Biochemist: The target is the head decoration protein from Yersinia: MSLQKYGKTGQSPLGQNDIVAYAADHIFCQKLVTMPLTATTYAGTCIDATSGAAATSASTKVYVVLEDYPAGTSQTLRVANPFGVVLREAVLQAADAAGLTKAKTLLIEYGFRIQ

The starting binder is: SEDEAFFREFLRRYPSVVEQLARMFLRMGSEEAFRELLRDLLEEFFTERQLEIIFRENIRWARENLQ

Predicted starting complex, target first:
Amino acid sequence: MSLQKYGKTGQSPLGQNDIVAYAADHIFCQKLVTMPLTATTYAGTCIDATSGAAATSASTKVYVVLEDYPAGTSQTLRVANPFGVVLREAVLQAADAAGLTKAKTLLIEYGFRIQ
Amino acid sequence: SEDEAFFREFLRRYPSVVEQLARMFLRMGSEEAFRELLRDLLEEFFTERQLEIIFRENIRWARENLQ
């Protein structure tokens, strides 16, 4: 298995500024969580906070990861917090379209704005 | 008190955070749910005692300022 943190030919990795359009508070706009990841996870992915996989329509809590991470049983992730944060819709990802719709609903309920 | 002074400084420095937490509390309508949300969002930044202060004082602030 090969982990490609910057893996696409001719593309730069996404970072926080590519995902977060605006943050009113630079300290609390992100946090660290330690959890498993079941697969290589790219910045902008909405992950299910319980499973460590990309969010599905069954997910009840999600995090938006702000960097790329390899799979692992105990990964420390930078994820977005909602304090004054506007997320760029175009870069959000989930397991599928239904999962992405669910993730956006959950994020809005947590206090994020999406544009 | 020291608790109120801590929260007053938190409010002074991060008024948008306090307001957003207050609006989240009012939307949830449950102190228990809000405590869990607060821990989830802020546990890396504060001690348990500080989180309890933020919990208690933010609820009071919400009731006094947004209702």
């Amino acid at each position: 298995m090969s982990l490609q943190k910057y893996g696409k030919t001719g593309q730069s990795p996404l970072g926080q500024n590519d995902i977060v359009a605006y943050a009113a508070d630079h300290i609390f706009c992100q946090k660290l969580v330690t959890m498993p990841l079941t697969a290589t996870t790219y910045a902008g992915t909405c992950i299910d906070a319980t499973s460590g996989a990309a969010a599905t329509s069954a997910s009840t809590k999600v995090y938006v990861v702000l960097e790329d991470y390899p799979a692992g049983t105990s990964q420390t992730l930078r994820v977005a917090n909602p304090f004054g944060v506007v997320l760029r819709e175009a870069v959000l990802q989930a397991a599928d379209a239904a999962g992405l719709t669910k993730a956006k609903t959950l994020l809005i309920e947590y206090g994020f704005r999406i544009q | 008190s020291e608790d109120e002074a801590f929260f007053r400084e938190f409010l002074r420095r991060y008024p948008s955070v306090v307001e957003q937490l207050a609006r989240m509390f009012l939307r949830m309508g449950s102190e228990e749910a809000f405590r869990e949300l607060l821990r989830d969002l802020l546990e890396e930044f504060f001690t348990e005692r500080q989180l309890e202060i933020i919990f208690r004082e933010n609820i009071r602030w919400a009731r006094e300022n947004l209702q």

Structural biologist: All structures and binding effects here are computed estimates that only experiments could confirm.

Biochemist: The first trial is D40V/F45N. Binder Asp40 forms salt bridges with target Lys31 and Lys61, plus a backbone hydrogen bond to Lys31. Binder Phe45 lies against target Phe28 and Lys31. What happens?

Structural biologist: Predicted binding is greatly reduced, and the binder cannot be placed reliably. Losing the charge pairing, the aromatic packing or both could be responsible.

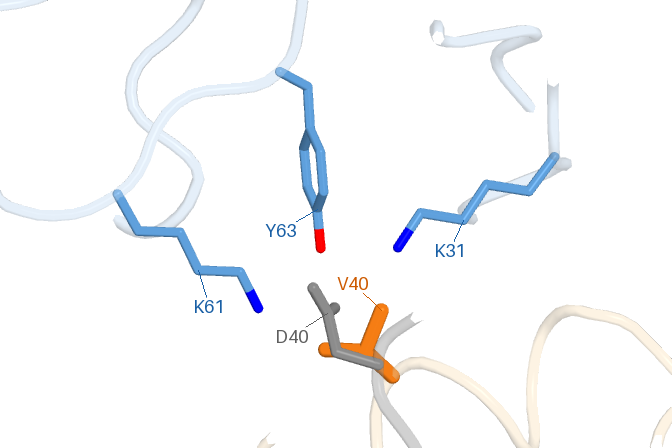
D40V, laid onto the earlier pose, with the old side chain gray, the new one orange, and target Lys31, Lys61 and Tyr63 blue. In every panel, a dashed line is a polar contact in that particular model; some don't hold up in repeat predictions, and the text doesn't count them.

Biochemist: What about R27Y/L42A? Binder Arg27 hydrogen-bonds to the backbone of target Glu109, while binder Leu42 rests on target Phe28 and Phe83.

Structural biologist: The pair is predicted to be very damaging, with no dependable bound arrangement. Alanine may leave a gap beside the rings, though this trial alone cannot separate the mutations.

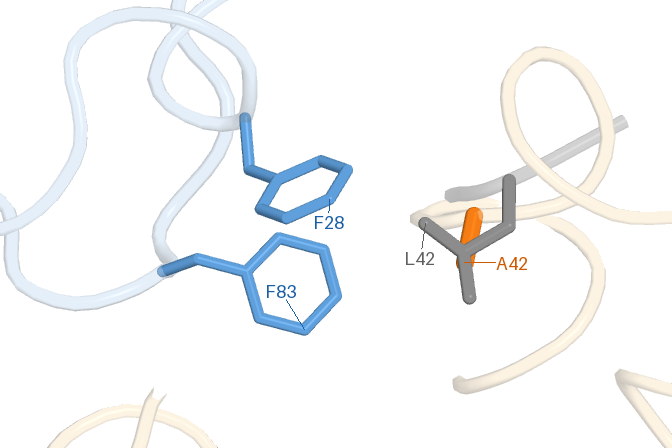
L42A with target Phe28 and Phe83.

Biochemist: And R27Y alone, replacing that same partner of target Glu109?

Structural biologist: Predicted binding is unchanged, so the starting design remains the baseline. Tyr27 makes no lasting contact, while binder Met24 now meets target Tyr110. That points to L42A as the likely cause of the previous loss.

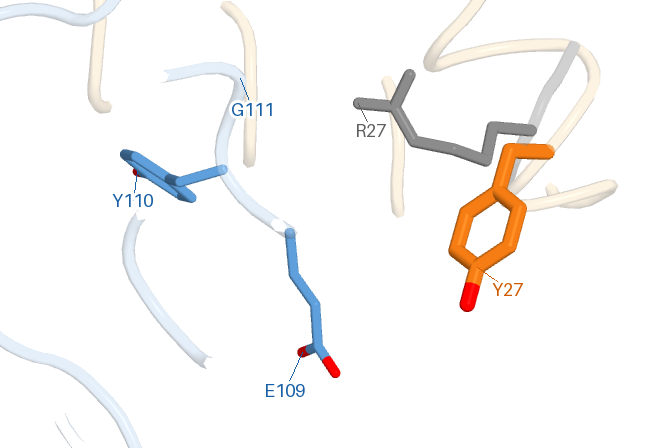
R27Y with target Glu109, Tyr110 and Gly111.

Biochemist: How does R27Q fare, with a shorter, neutral side chain facing that backbone?

Structural biologist: It is predicted to be tolerated, without gain. Gln27 only grazes target Glu109, suggesting that the arginine's hydrogen bond contributes little here.

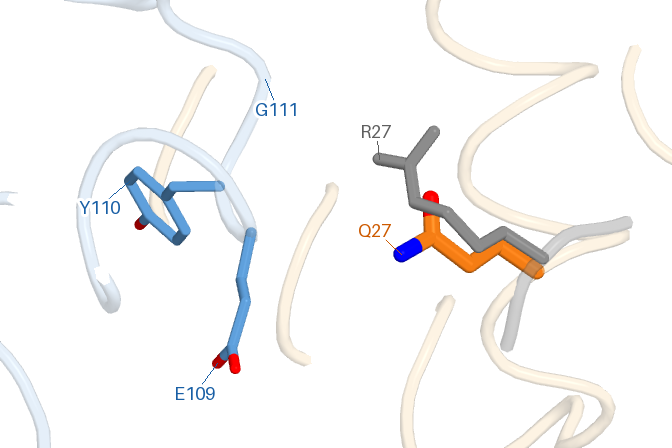
R27Q with target Glu109, Tyr110 and Gly111.

Biochemist: E44M changes a binder loop residue that touches target Leu32 and hydrogen-bonds to its backbone. What follows?

Structural biologist: Predicted binding stays level. Met44 lies against target Lys31 and Leu32, so added packing may offset the missing hydrogen bond.

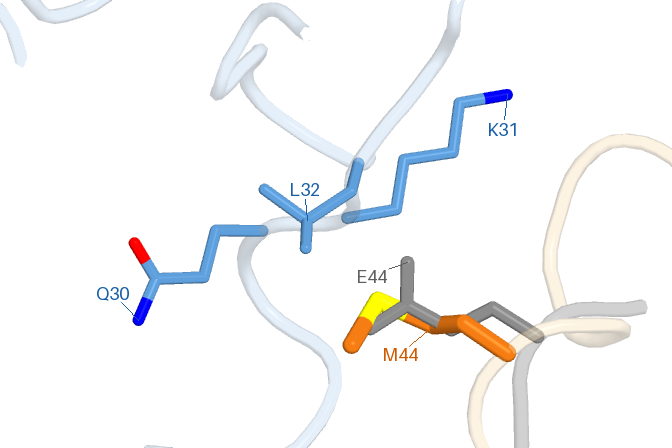
E44M with target Gln30, Lys31 and Leu32.

Biochemist: What does F10P do? Phe10, in the binder's first helix, contacts target Phe28.

Structural biologist: It leaves predicted binding unchanged, although proline often disrupts helices. Pro10 has no stable target contact, and binder Gln20 gains a hydrogen bond to the backbone of target Tyr110. The ring seems dispensable in this baseline.

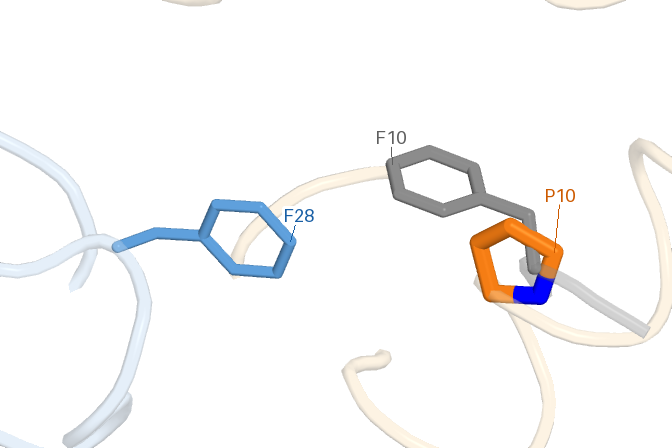
F10P with target Phe28.

Biochemist: E44N returns to the glutamate that bonds to and leans on target Leu32. What is the result?

Structural biologist: Predicted binding is improved, and E44N enters the baseline. Asn44 keeps the same interactions, while binder Val17 loses touch with target Asp25. The contacts don't explain the gain, nor does charge removal alone, since methionine is also neutral.

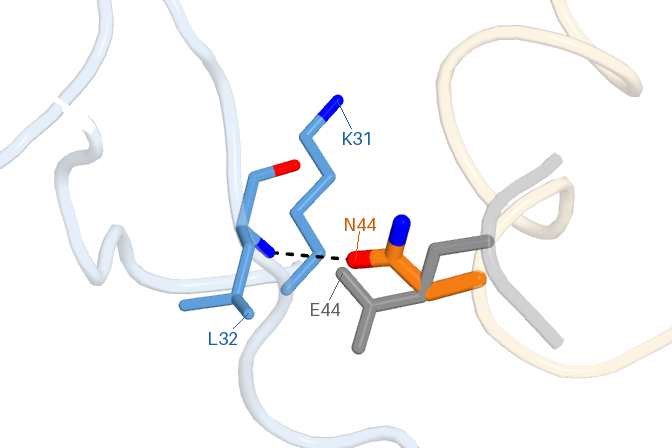
E44N with target Lys31 and Leu32.

Biochemist: Next is L42F, in the binder's third helix, where leucine sits against target Phe28 and Phe83.

Structural biologist: Predicted binding is reduced, and the binder's placement becomes uncertain. Taken with the alanine result, this suggests a space suited to leucine's size and shape, where being hydrophobic is not enough.

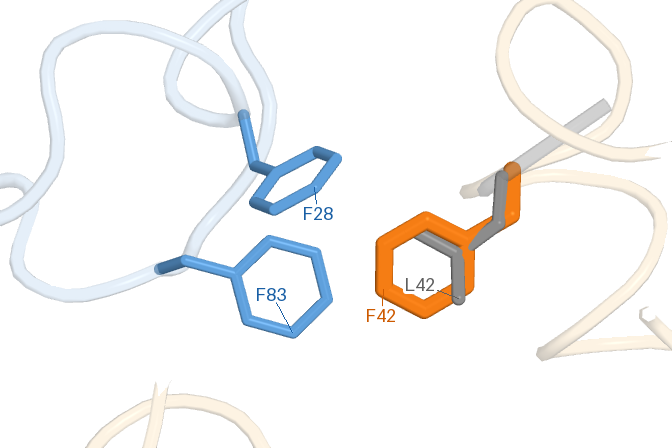
L42F with target Phe28 and Phe83.

Biochemist: And L11R? Leu11, in the binder's first helix, has no consistent target contact.

Structural biologist: The mutation is predicted to be tolerated, and the baseline stands. Arg11 also finds no steady partner, probably explaining why the new charge matters so little.

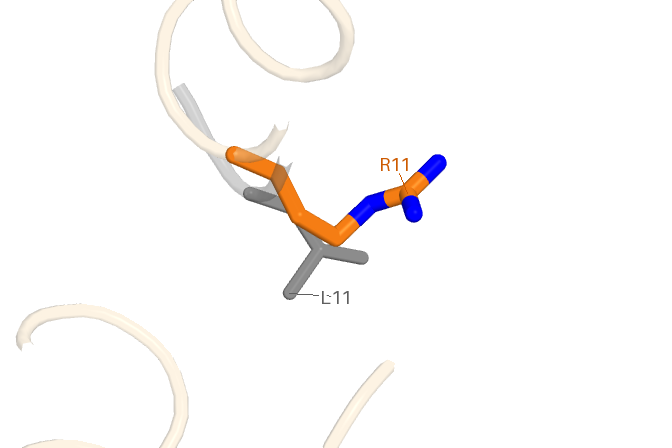
L11R, with no target residue near enough to draw.

Biochemist: F45S alters the binder loop, where Phe45 now lies against target Ile27 and Phe28. How does that go?

Structural biologist: Predicted binding is sharply reduced, and no convincing complex emerges. Small, polar serine presumably cannot cover that hydrophobic patch. Losing this ring might also account for the first trial, leaving Asp40's importance unresolved.

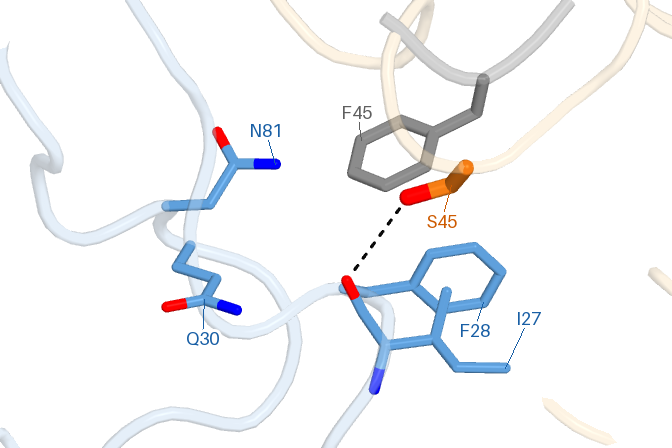
F45S with target Ile27, Phe28, Gln30 and Asn81.

Biochemist: What about F10Y, adding a hydroxyl to the binder ring that meets target Phe28?

Structural biologist: There is no appreciable change in predicted binding. Tyr10 just brushes Phe28, and binder Met24 picks up target Tyr110. As with proline, this position appears permissive.

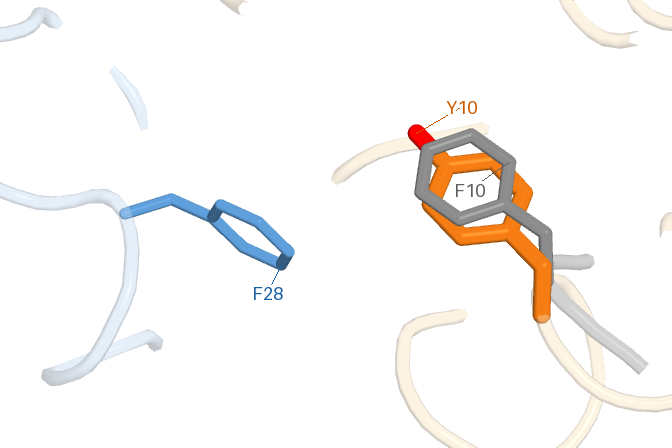
F10Y with target Phe28.

Biochemist: M24L is in the binder's second helix, where methionine touches target Pro82. What is predicted?

Structural biologist: It is predicted to be advantageous and joins E44N in the baseline. Leu24 and binder Leu37 both settle against target Tyr110. Binder Arg27 adds packing with target Glu109 and a hydrogen bond to the backbone of target Ile108. Branched leucine may seat the binder better against this target helix.

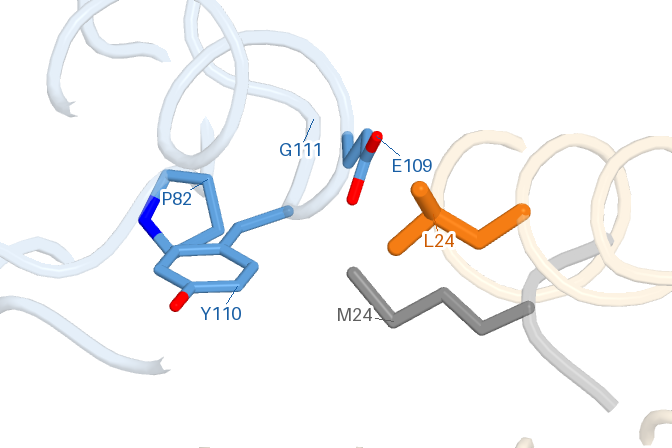
M24L with target Pro82, Glu109, Tyr110 and Gly111.

Biochemist: Then L24Y/L37Y replaces both binder leucines touching target Tyr110, in the second and third helices.

Structural biologist: Predicted binding is greatly improved, making this the baseline. Tyr37 presses against target Tyr110 and hydrogen-bonds to its backbone, whereas Tyr24 only skims target Glu109.

The binder also shifts. Its Tyr14 gains packing and a hydrogen bond with target Asp25, and its Phe10 reaches target Phe83. Binder Gln20 and Leu21 leave Phe83, and binder Arg27 loses its bond to target Ile108. Tyrosine's ring and hydroxyl plausibly suit position 37, but neither mutation can be credited alone.

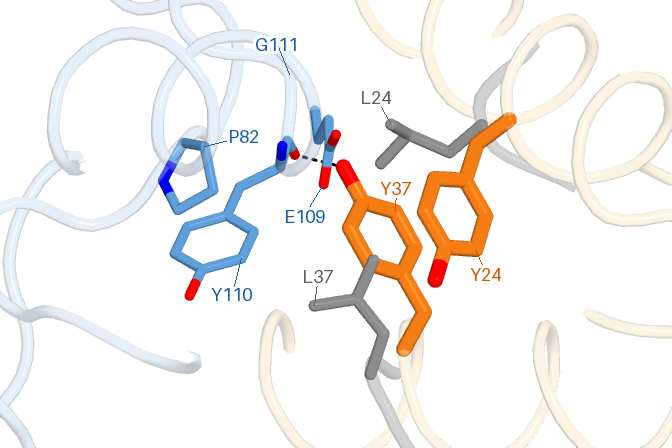
L24Y/L37Y with target Pro82, Glu109, Tyr110 and Gly111.

Biochemist: What happens with Y14K? Tyr14, in a binder loop, contacts target Ala24, Asp25, Phe28 and Phe83, with that hydrogen bond to Asp25.

Structural biologist: It is predicted to be severely damaging. Lys14 forms a salt bridge with Asp25 and still touches Phe28, but loses Ala24 and Phe83. The binder moves, its Phe10 returning to target Phe28 and its Gln20 and Leu21 to target Phe83. A charge pair apparently cannot replace the ring's broad packing.

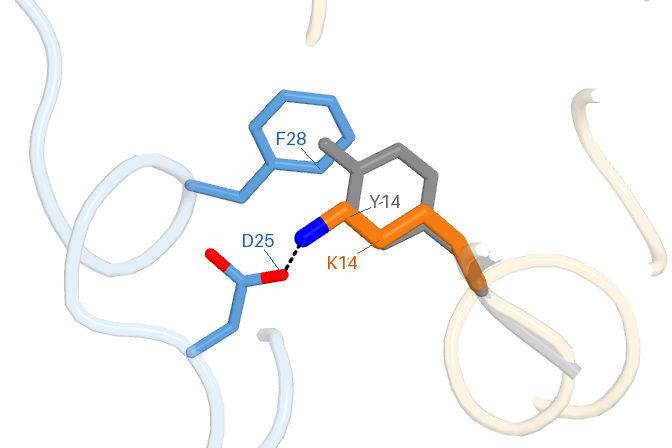
Y14K, with the old binder laid onto the new pose, beside target Asp25 and Phe28.

Biochemist: And R27K/Y37N? Binder Arg27 bonds to the backbone of target Glu109, and binder Tyr37 supplies packing and a hydrogen bond at target Tyr110.

Structural biologist: Predicted binding is heavily reduced. Lys27 hardly reaches Glu109, and Asn37 holds no steady contact. Binder Tyr14 loses target Ala24 and its bond to Asp25, while binder Phe10, Gln20 and Leu21 resume their earlier packing. Since position 27 tolerates changes in an earlier baseline, losing Tyr37 is the likelier cause, though it is not isolated.

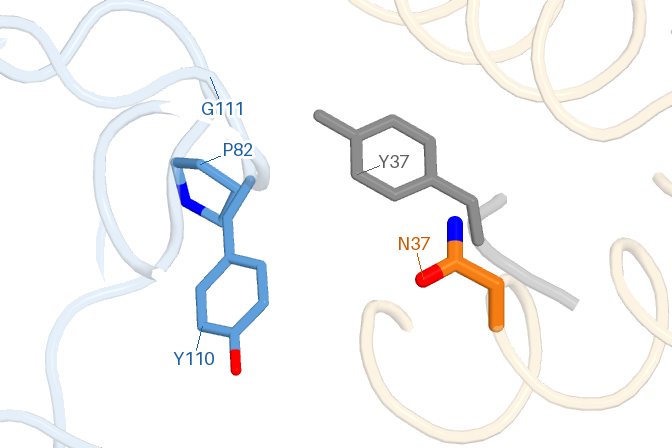
Y37N with target Pro82, Tyr110 and Gly111.

Biochemist: How about I54L, in the binder's fourth helix, where isoleucine has no regular target partner?

Structural biologist: Predicted binding is unchanged, and the mutation is not kept. Leu54 likewise makes no persistent contact, so this conservative swap probably leaves the interface alone.

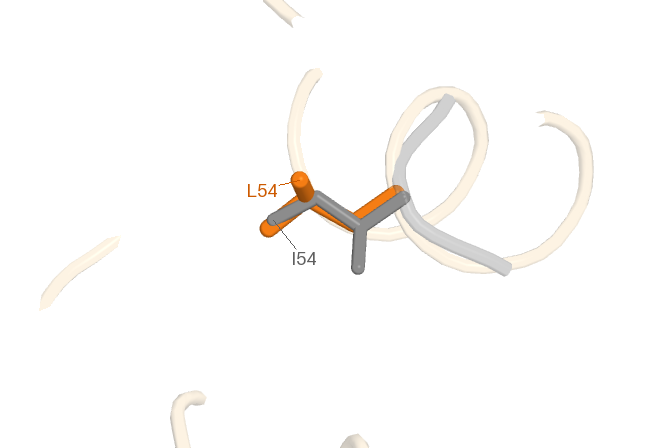
I54L, with no target residue near enough to draw.

Biochemist: Which design comes out best overall?

Structural biologist: It carries M24Y/L37Y/E44N, with a confidently modelled interface and predicted binding greatly improved over the start: SEDEAFFREFLRRYPSVVEQLARYFLRMGSEEAFREYLRDLLENFFTERQLEIIFRENIRWARENLQ

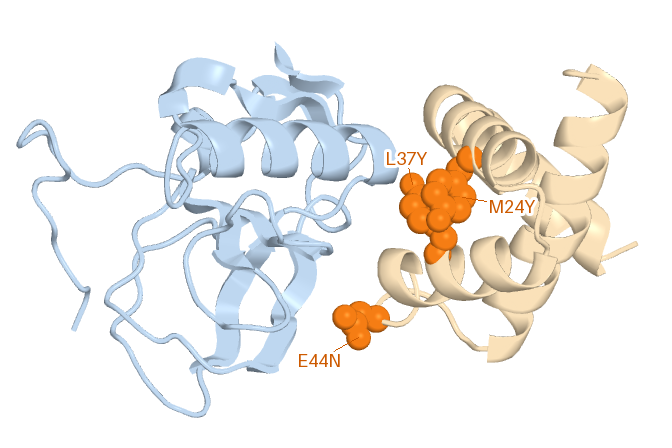
The final complex, with the target pale blue, the binder pale orange and side chains that differ from the start as orange spheres.

Biochemist: So what does this target want from a binder?

Structural biologist: The predictions favor hydrophobic cover for the target loops bearing Ile27, Phe28, Pro82 and Phe83. On the binder, that means an aromatic ring at 45 and a leucine-sized side chain at 42, alongside Val17, Leu41 and Phe46, which are untested. They also favor tyrosines at binder positions 14 and 37, combining packing with hydrogen bonds to target Asp25 and the backbone of target Tyr110, respectively.

Asparagine is favored at binder position 44, though it has no steady contact in the final complex, and binder Tyr24's own contribution is unknown. Binder Gln20 bonds to the target backbone and binder Asp40 pairs with target Lys31 and Lys61, but neither is tested alone. Binder positions 10, 11, 27 and 54 tolerate the single mutations tried.

The predictions argue against small polar residues at binder position 45 and probably 37, against enlarging or probably shrinking Leu42, and against trading Tyr14's ring for a salt bridge.